# Side-chain replacements in a nanobody against a Pseudomonas phage tail protein

Target, a phage tail protein from Pseudomonas: MIEVKDINVVEPVALVDESPVVPPAEVMVTFSDVSVKTDKTFVVTIAGNRCHVTQDYNEPLFQAVRAYLDDGGKFSKYSEDVVVESDPLVLARLWAETSLQTSETLVAQYRDSRDLGGITPITAVQFTALLTWRQALRDWPKAKRYPAESSRPNSPEWLSAVLKNDE

Starting nanobody, numbered sequentially along the chain: QVQLVESGGGLVQAGGSLRLSCAASGSTSSINLMGWYRQAPGKERELVAAIITAGGSTYYADSVKGRFTISRDNAKNTVYLQMNSLKPEDTAVYYCAAFRVFSGETYWGQGTQVTVSS

Predicted structure:
């Protein structure tokens, strides 16, 4: 049966009892409805779920599907789903709200440290840039191209690094 | 790179419940927003629920409010979608999404099928 880490598959065991030699830890996965993508990766059905099979992420399953195909197994050409955002306005609001919430702790930390005469987490120049960007986010719904991603205010380049250090 | 792995899909009777999980791995430290989308055959993908990792604020589509709950386990970088009182119109492939809002990057899982029978 299954010794295998649970990646994207549910497993039974294939047994060959004619050899007492312990086989490599194998996961026998039943897959069906094999589709082949143009990049030569696969989409298959496992336990009712459509699973993308790539070599880099799930080598044993990838090899099993390839062996099935090399042995003449039935397959179809995978048709890519069309991905269209159904509400770009909702995404823009979430993006702005997320940016404001995530950066708010840094604003508070800067102000507390400054007022206590301590070491601030960012420089005064950085703090001005941070506040300027946060205001641009609040004003973004007024932009002509809102909610287009191209109109989204970009964060200061240094911000990601500062937030990683606080994690 | 961020990898998203969904689980918990399946077949369920109308009125039943399912819990979806989405585990994020890789370079996850700057993921700020996670959510669930769904897409029925021939329809546009729609946002179902989202959670902001800082502070935990949530969003729900009107069609699922009161029935679905999104939550997050910070220690495991895992987001859950509890789906109660399921209806046939909830039938879709459910996709996990993760966002780095500061860099504009978006990551998608491969999807898990939810089928609700009458």

All structures and binding effects described here are predicted by computation, not measured in a laboratory.

## 1. I52R and S57R

Problem: What happens when two CDR2 residues of the starting nanobody, our first working design, become arginine through I52R and S57R?

Solution: The mutant is a poorer predicted binder. Binder I52 normally packs against E97, T98 and Q101 on a target helix, while binder S57 hydrogen-bonds to Q101. Arginine could in principle pair with target E97, but the mutant cannot be placed reliably. Two long, charged side chains may crowd this patch.

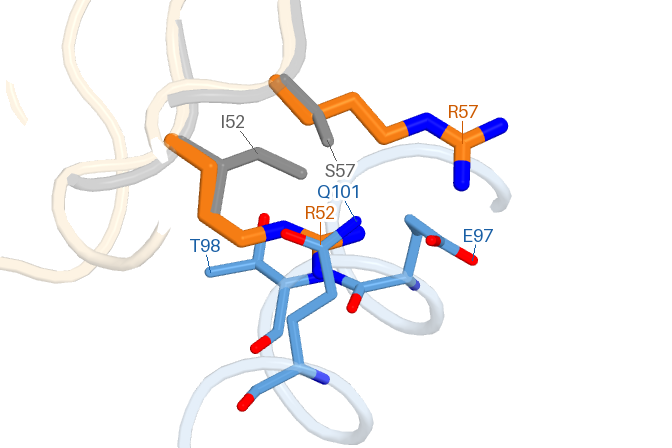
I52R and S57R overlaid on the earlier pose near target E97, T98 and Q101, with old side chains gray, new ones orange and target residues blue. Only one of the repeated predictions is pictured each time, with dashes for its possible hydrogen bonds; the discussion ignores those that don't recur across predictions.

## 2. S29D and S57Y

Problem: How does the nanobody fare with S29D in CDR1 and S57Y in CDR2?

Solution: The modelled interface deteriorates. Binder S29 only grazes target K164 and E167, so aspartate could meet either attraction or repulsion. Tyrosine replaces the small serine that bonds to target Q101. No dependable pose emerges, and the two effects cannot be separated here.

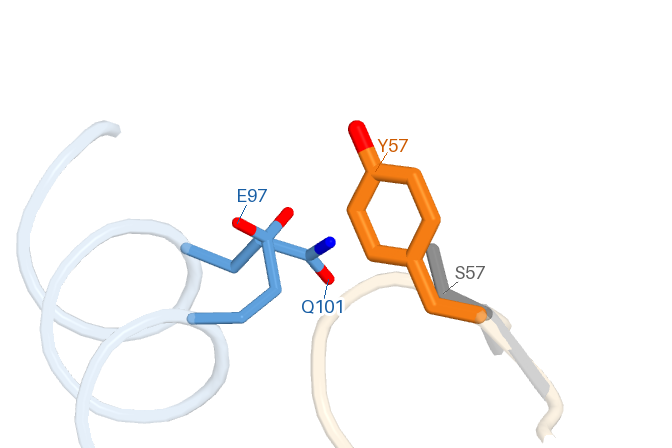
S57Y overlaid on the earlier pose, beside target E97 and Q101.

## 3. N32D and A54G

Problem: What follows from pairing N32D in CDR1 with A54G in CDR2?

Solution: The calculation disfavors the pair. Binder N32 rests on target T98, and binder A54 on target T102. Aspartate adds charge without adding reach, while glycine removes a methyl group and loosens the backbone. Either could matter, but the mutant's contacts are uncertain.

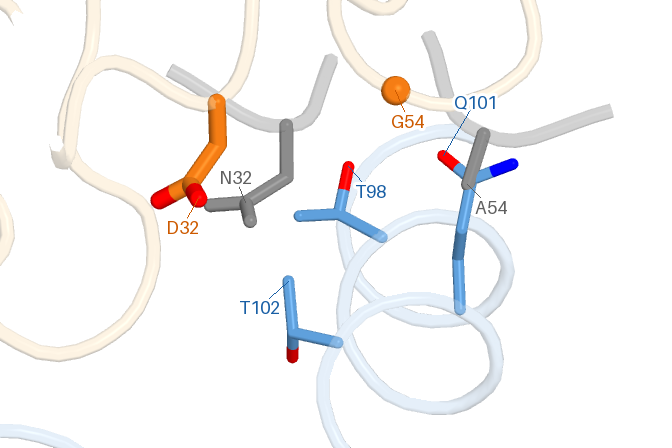
N32D and A54G with target T98, Q101 and T102.

## 4. S57A

Problem: What does the hydroxyl at CDR2 position 57 contribute, judging by S57A?

Solution: The alanine mutant is a poorer predicted binder. It keeps a small side chain but cannot make serine's hydrogen bond to target Q101. Although its pose is unresolved, so minimal a change suggests that the bond is useful.

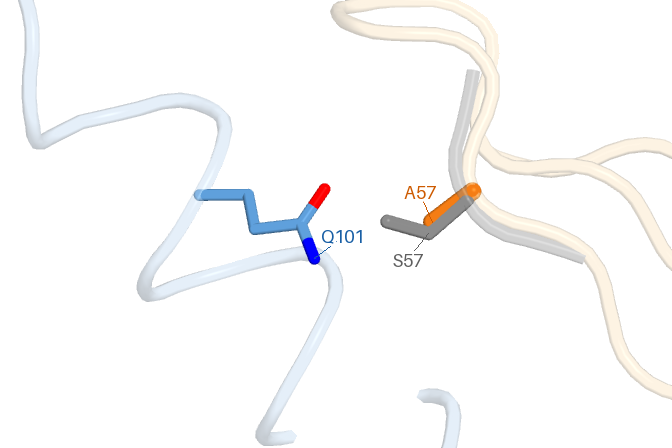
S57A overlaid on the earlier pose, next to target Q101.

## 5. I52L and G104L

Problem: What is the effect of introducing leucine in both CDR2 and CDR3, with I52L and G104L?

Solution: This mutant is disfavored by the calculation. Leucine branches differently from binder I52 and may fit less well against target E97, T98 and Q101. Binder G104 scarcely reaches target W95 and R152, and leucine there adds bulk and restricts the loop. Without a trustworthy pose, both explanations remain open.

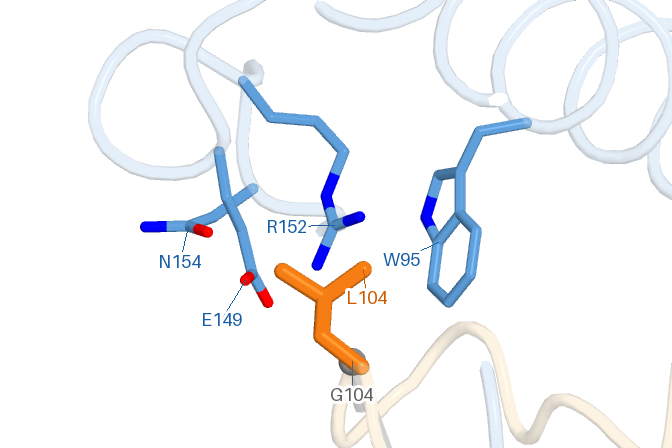
G104L overlaid on the earlier pose, among target W95, E149, R152 and N154.

## 6. N32P and Y59F

Problem: How does the interface respond to N32P in CDR1 together with Y59F in CDR2?

Solution: The modelled interface deteriorates. Proline constrains the backbone where binder N32 meets target T98. Phenylalanine keeps the ring that binder Y59 lays against target V90 and L94, losing only the hydroxyl. That seems the milder replacement, but neither is tested alone and the mutant's placement is unclear.

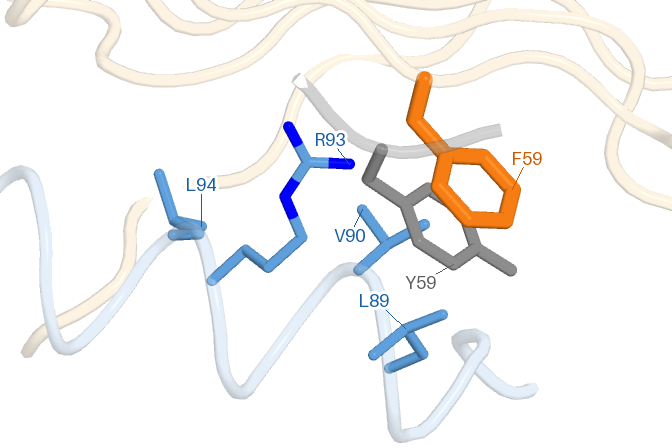
Y59F with target L89, V90, R93 and L94.

## 7. V101Y

Problem: What does an aromatic ring do at CDR3 position 101, in V101Y?

Solution: It makes a poorer predicted binder. Binder V101 packs against target W95 and T98, and its backbone hydrogen-bonds to W95. The tyrosine mutant finds no convincing pose, perhaps because the ring is too large to let the backbone approach so closely.

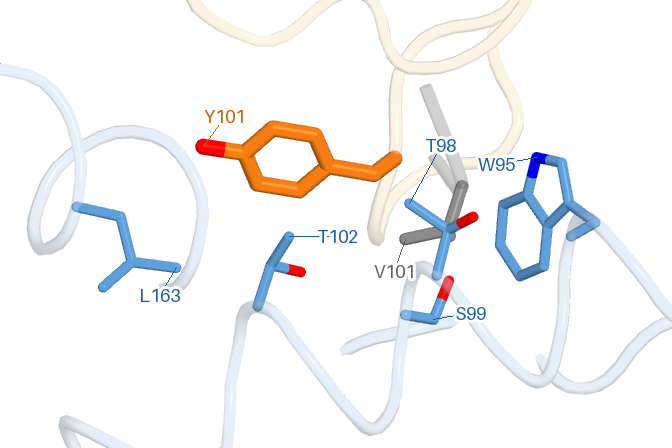
V101Y with target W95, T98, S99, T102 and L163.

## 8. V101L and G104Y

Problem: And what if CDR3 instead carries V101L and G104Y?

Solution: The calculation disfavors this combination too. Leucine lengthens the side chain facing target W95 and T98, while tyrosine puts a ring where glycine lightly touches target W95 and R152. Crowding is plausible at either site, though the new contacts cannot be established.

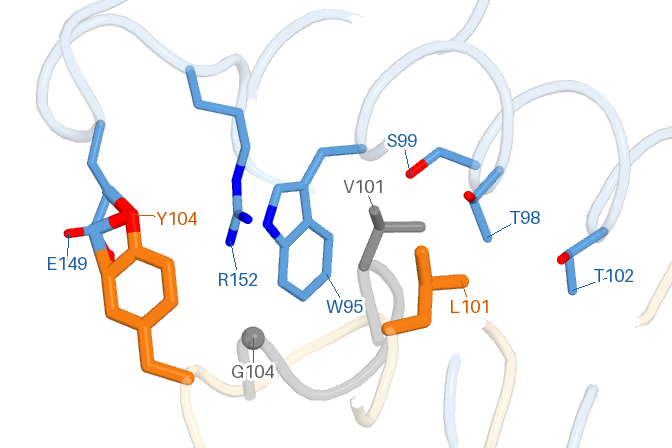
V101L and G104Y with target W95, T98, S99, T102, E149 and R152.

## 9. S29K

Problem: Does a positive charge in CDR1, from S29K, make a difference?

Solution: Predicted binding is about unchanged, and the starting nanobody remains the working design. Binder S29 has only a glancing contact with target K164 and E167. Lysine has no well-defined pose, so no salt bridge can be inferred, but this peripheral site appears to tolerate it.

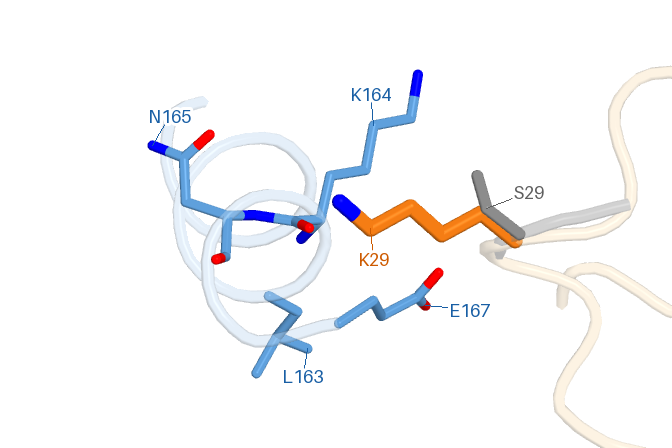
S29K overlaid on the earlier pose, near target L163, K164, N165 and E167.

## 10. S57Y

Problem: What does the CDR2 replacement S57Y do on its own?

Solution: The modelled interface deteriorates, so this replacement could account for the result of mutant 2 without S29D. Tyrosine retains a hydroxyl but holds it much farther from the backbone. The pose is uncertain, yet serine's bond to target Q101 is probably hard to reproduce at that distance.

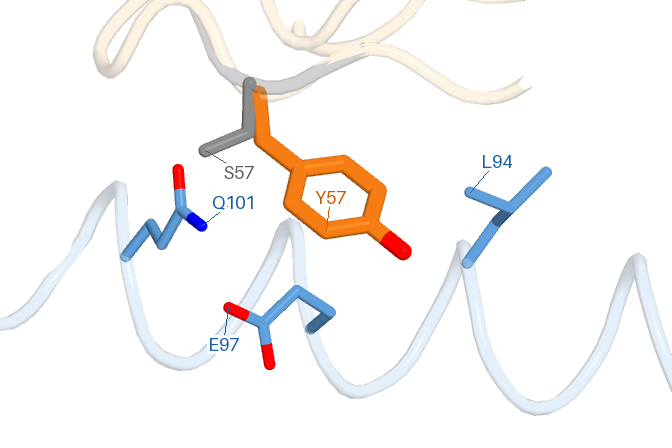
S57Y overlaid on the earlier pose, with target L94, E97 and Q101.

## 11. S57R

Problem: How does S57R behave when separated from I52R?

Solution: It is disfavored by the calculation. Arginine can donate hydrogen bonds, but no reliable arrangement shows it engaging target Q101 or E97. Together with alanine and tyrosine, it suggests that binder position 57 needs a side chain that is both short and polar.

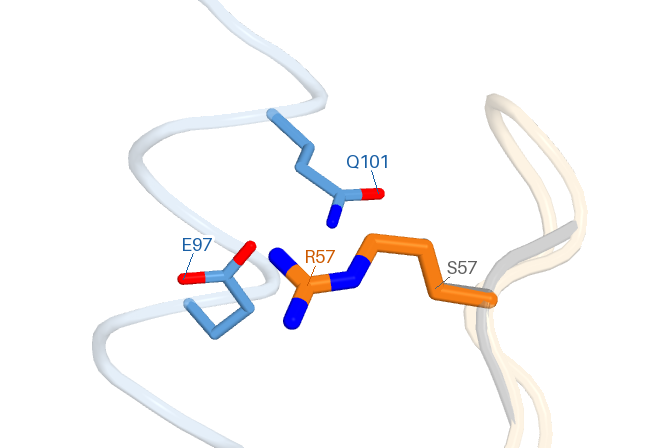
S57R overlaid on the earlier pose, beside target E97 and Q101.

## 12. F102V and T106R

Problem: What comes of combining F102V and T106R in CDR3?

Solution: The mutant is a better predicted binder and becomes the working design. Binder F102 packs against target S99, T102, W133, L159 and L163. The smaller valine keeps L159 and L163, adds S160, and makes a backbone hydrogen bond to target S155. Binder T106 has no consistent partner, whereas arginine forms a salt bridge with target E149.

The pose also shifts, bringing binder E44 against target V84 and binder V101 against target S99. A better-seated loop and the new charge pair may both help, but neither replacement can be credited alone.

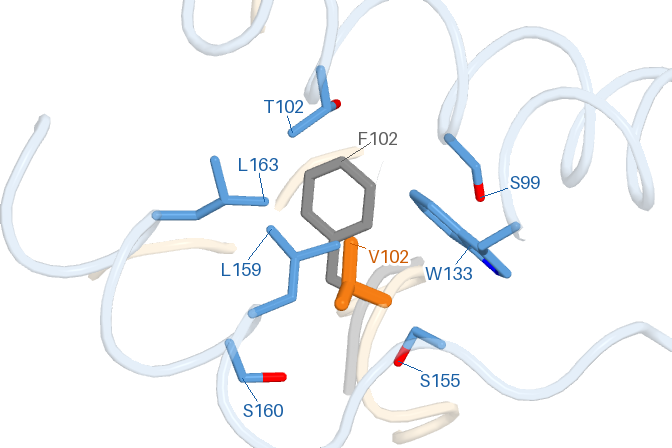
F102V with target S99, T102, W133, S155, L159, S160 and L163.

## 13. I52T

Problem: With F102V and T106R in place, what does I52T do in CDR2?

Solution: The modelled interface deteriorates sharply. Threonine branches like isoleucine but is shorter and polar. No secure pose is found, and a likely cost is the hydrocarbon surface that binder I52 presses against target E97, T98 and Q101. Even polar residues offer carbon atoms to pack on.

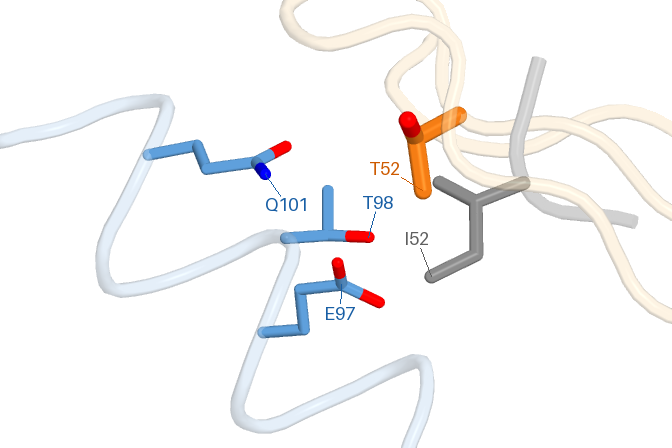
I52T with target E97, T98 and Q101.

## 14. V101P

Problem: How does CDR3 respond to V101P?

Solution: This mutant is a poorer predicted binder. Binder V101 now packs against target W95, T98 and S99 and retains its backbone bond to W95. Proline is similar in size, but restricts the backbone and lacks an amide hydrogen. The pose is unresolved; as with tyrosine, the loop may no longer sit properly against W95.

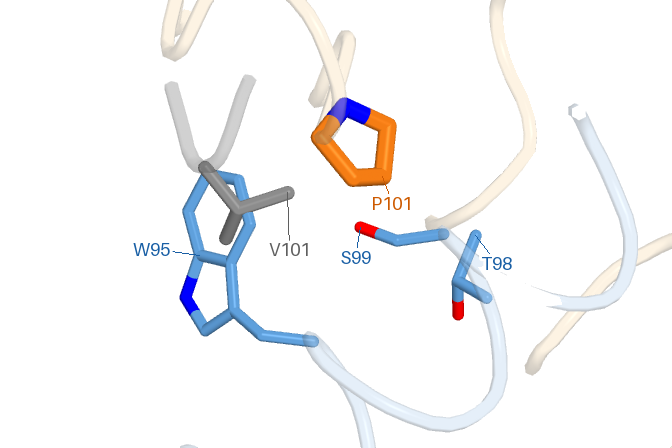
V101P with target W95, T98 and S99.

## 15. N32E

Problem: What happens when CDR1 receives a glutamate through N32E?

Solution: The calculation strongly favors it, and N32E joins the working design. Whereas asparagine rests on target T98, glutamate packs on target T102, a helical turn farther along. The pose shifts: in the binder's framework, P41 meets target Y78 and the G42 backbone hydrogen-bonds to target Y78 and D81, while Y37 loses its packing on target E85.

Glutamate makes no salt bridge, so the gain may come from its reach and the repositioned framework. The shorter aspartate and proline appear only in paired mutants, which limits comparison.

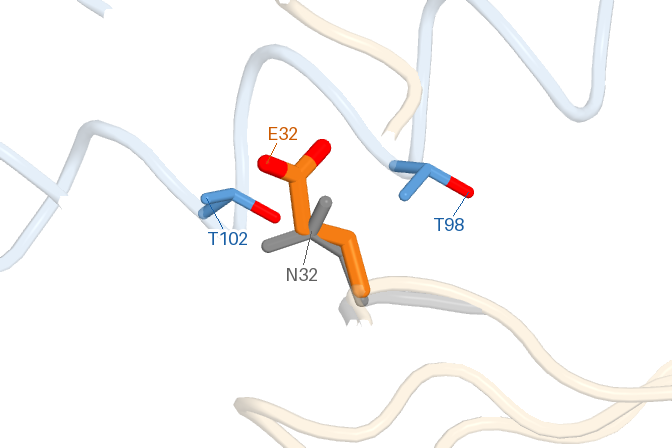
N32E with target T98 and T102, the old binder overlaid on the new pose.

## 16. I52M

Problem: What does a flexible hydrophobic side chain do at CDR2 position 52, in I52M?

Solution: The mutant is a much poorer predicted binder. In the working design, I52 packs against target L94, E97, T98 and Q101. Methionine is nonpolar but unbranched, and yields no dependable pose. Taken with threonine, it suggests that shape matters here as well as hydrophobicity.

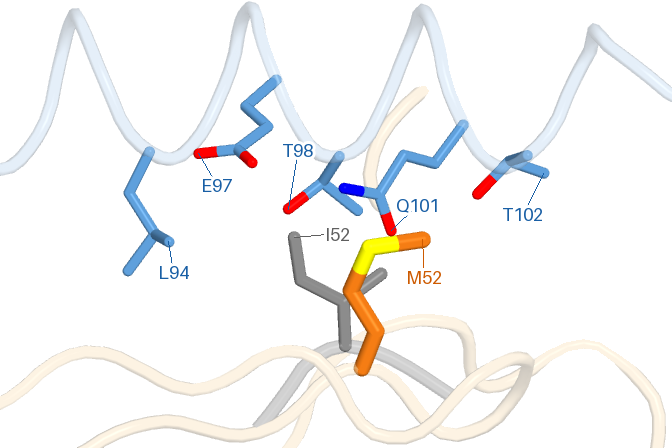
I52M overlaid on the earlier pose, with target L94, E97, T98, Q101 and T102.

## 17. A50M and I52V

Problem: What results from enlarging one CDR2 residue and trimming another, with A50M and I52V?

Solution: The pair is strongly disfavored by the calculation. Binder A50 just brushes target L94, and methionine may not fit there. Valine removes a carbon from the I52 contact with target L94, E97, T98 and Q101. The mutant cannot be positioned with confidence, and either replacement could be responsible.

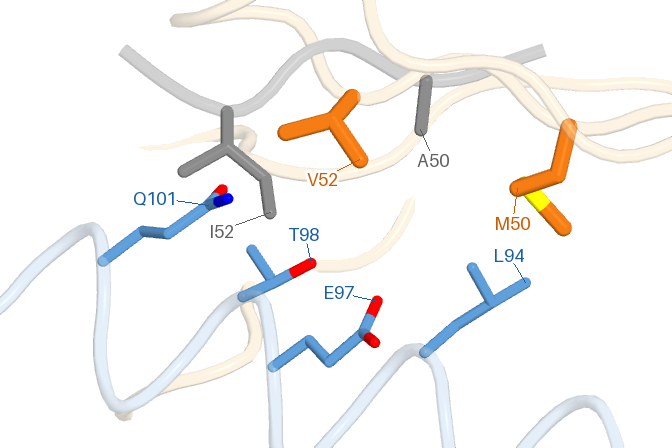
A50M and I52V with target L94, E97, T98 and Q101.

## 18. A54P

Problem: What is the effect of a proline in CDR2, from A54P?

Solution: The modelled interface improves, and the working design takes on A54P. By now binder A54 only skims target Q101, and proline lightly touches Q101 and T102, which explains little.

Elsewhere, binder Y37 gains a hydrogen bond to target E85, binder L47 packs on target V90, and binder F99 on target L91. Binder I52 loses contact with target Q101, and binder R100 no longer lies close to the like-charged target K164. Proline may stiffen CDR2 in a shape that seats the nanobody better.

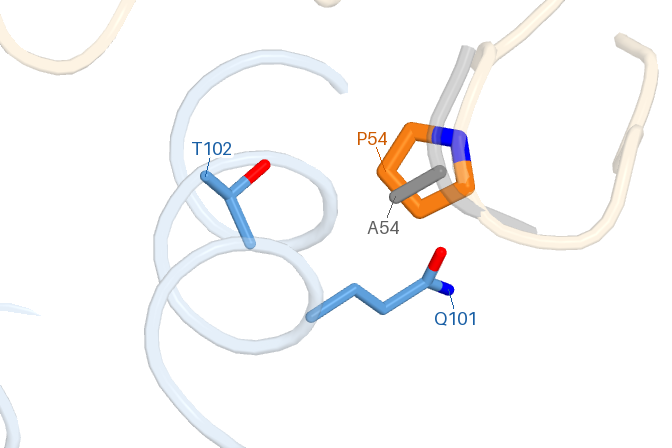
A54P with target Q101 and T102.

## The resulting design and what the predictions favor

The best design carries N32E, A54P, F102V and T106R. It is a far better predicted binder than the start, with a confidently modelled interface.

Its sequence: QVQLVESGGGLVQAGGSLRLSCAASGSTSSIELMGWYRQAPGKERELVAAIITPGGSTYYADSVKGRFTISRDNAKNTVYLQMNSLKPEDTAVYYCAAFRVVSGERYWGQGTQVTVSS

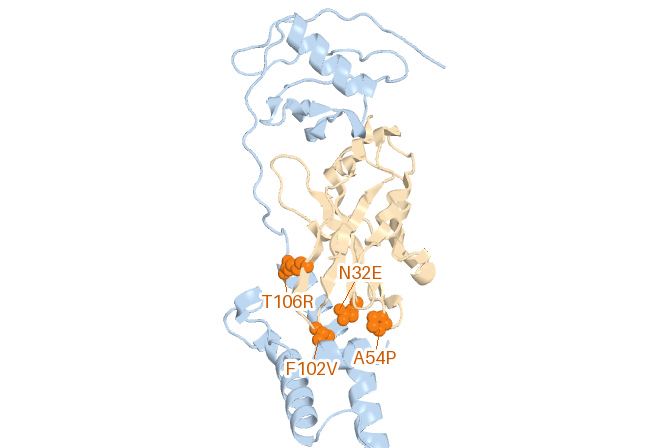
The final complex, with the target pale blue, the binder pale orange and side chains that differ from the start as orange spheres.

The predictions favor closely fitted packing along the target helix from V90 to T102. On the binder, that means isoleucine at 52, compact valine at 101 with its backbone bond to target W95, and the aromatic Y59 and F99. Glutamate at 32, proline at 54 and a short, polar serine at 57 are preferred around this core.

In CDR3, the calculation favors the combination of valine at 102, against target L159 and L163, and arginine at 106, opposite target E149. The framework extends the modelled interface: binder Y37, Q39, G42 and R45 hydrogen-bond along the target stretch from Y78 to S86, while binder T91, Q113 and T115 pack around target C51. These framework positions remain untested by replacement.

The predictions advise against disturbing binder I52, enlarging S57 or removing its hydroxyl, and putting tyrosine or proline at 101. Bulky residues at 50 and 104 are also suspect, though the evidence comes only from paired replacements.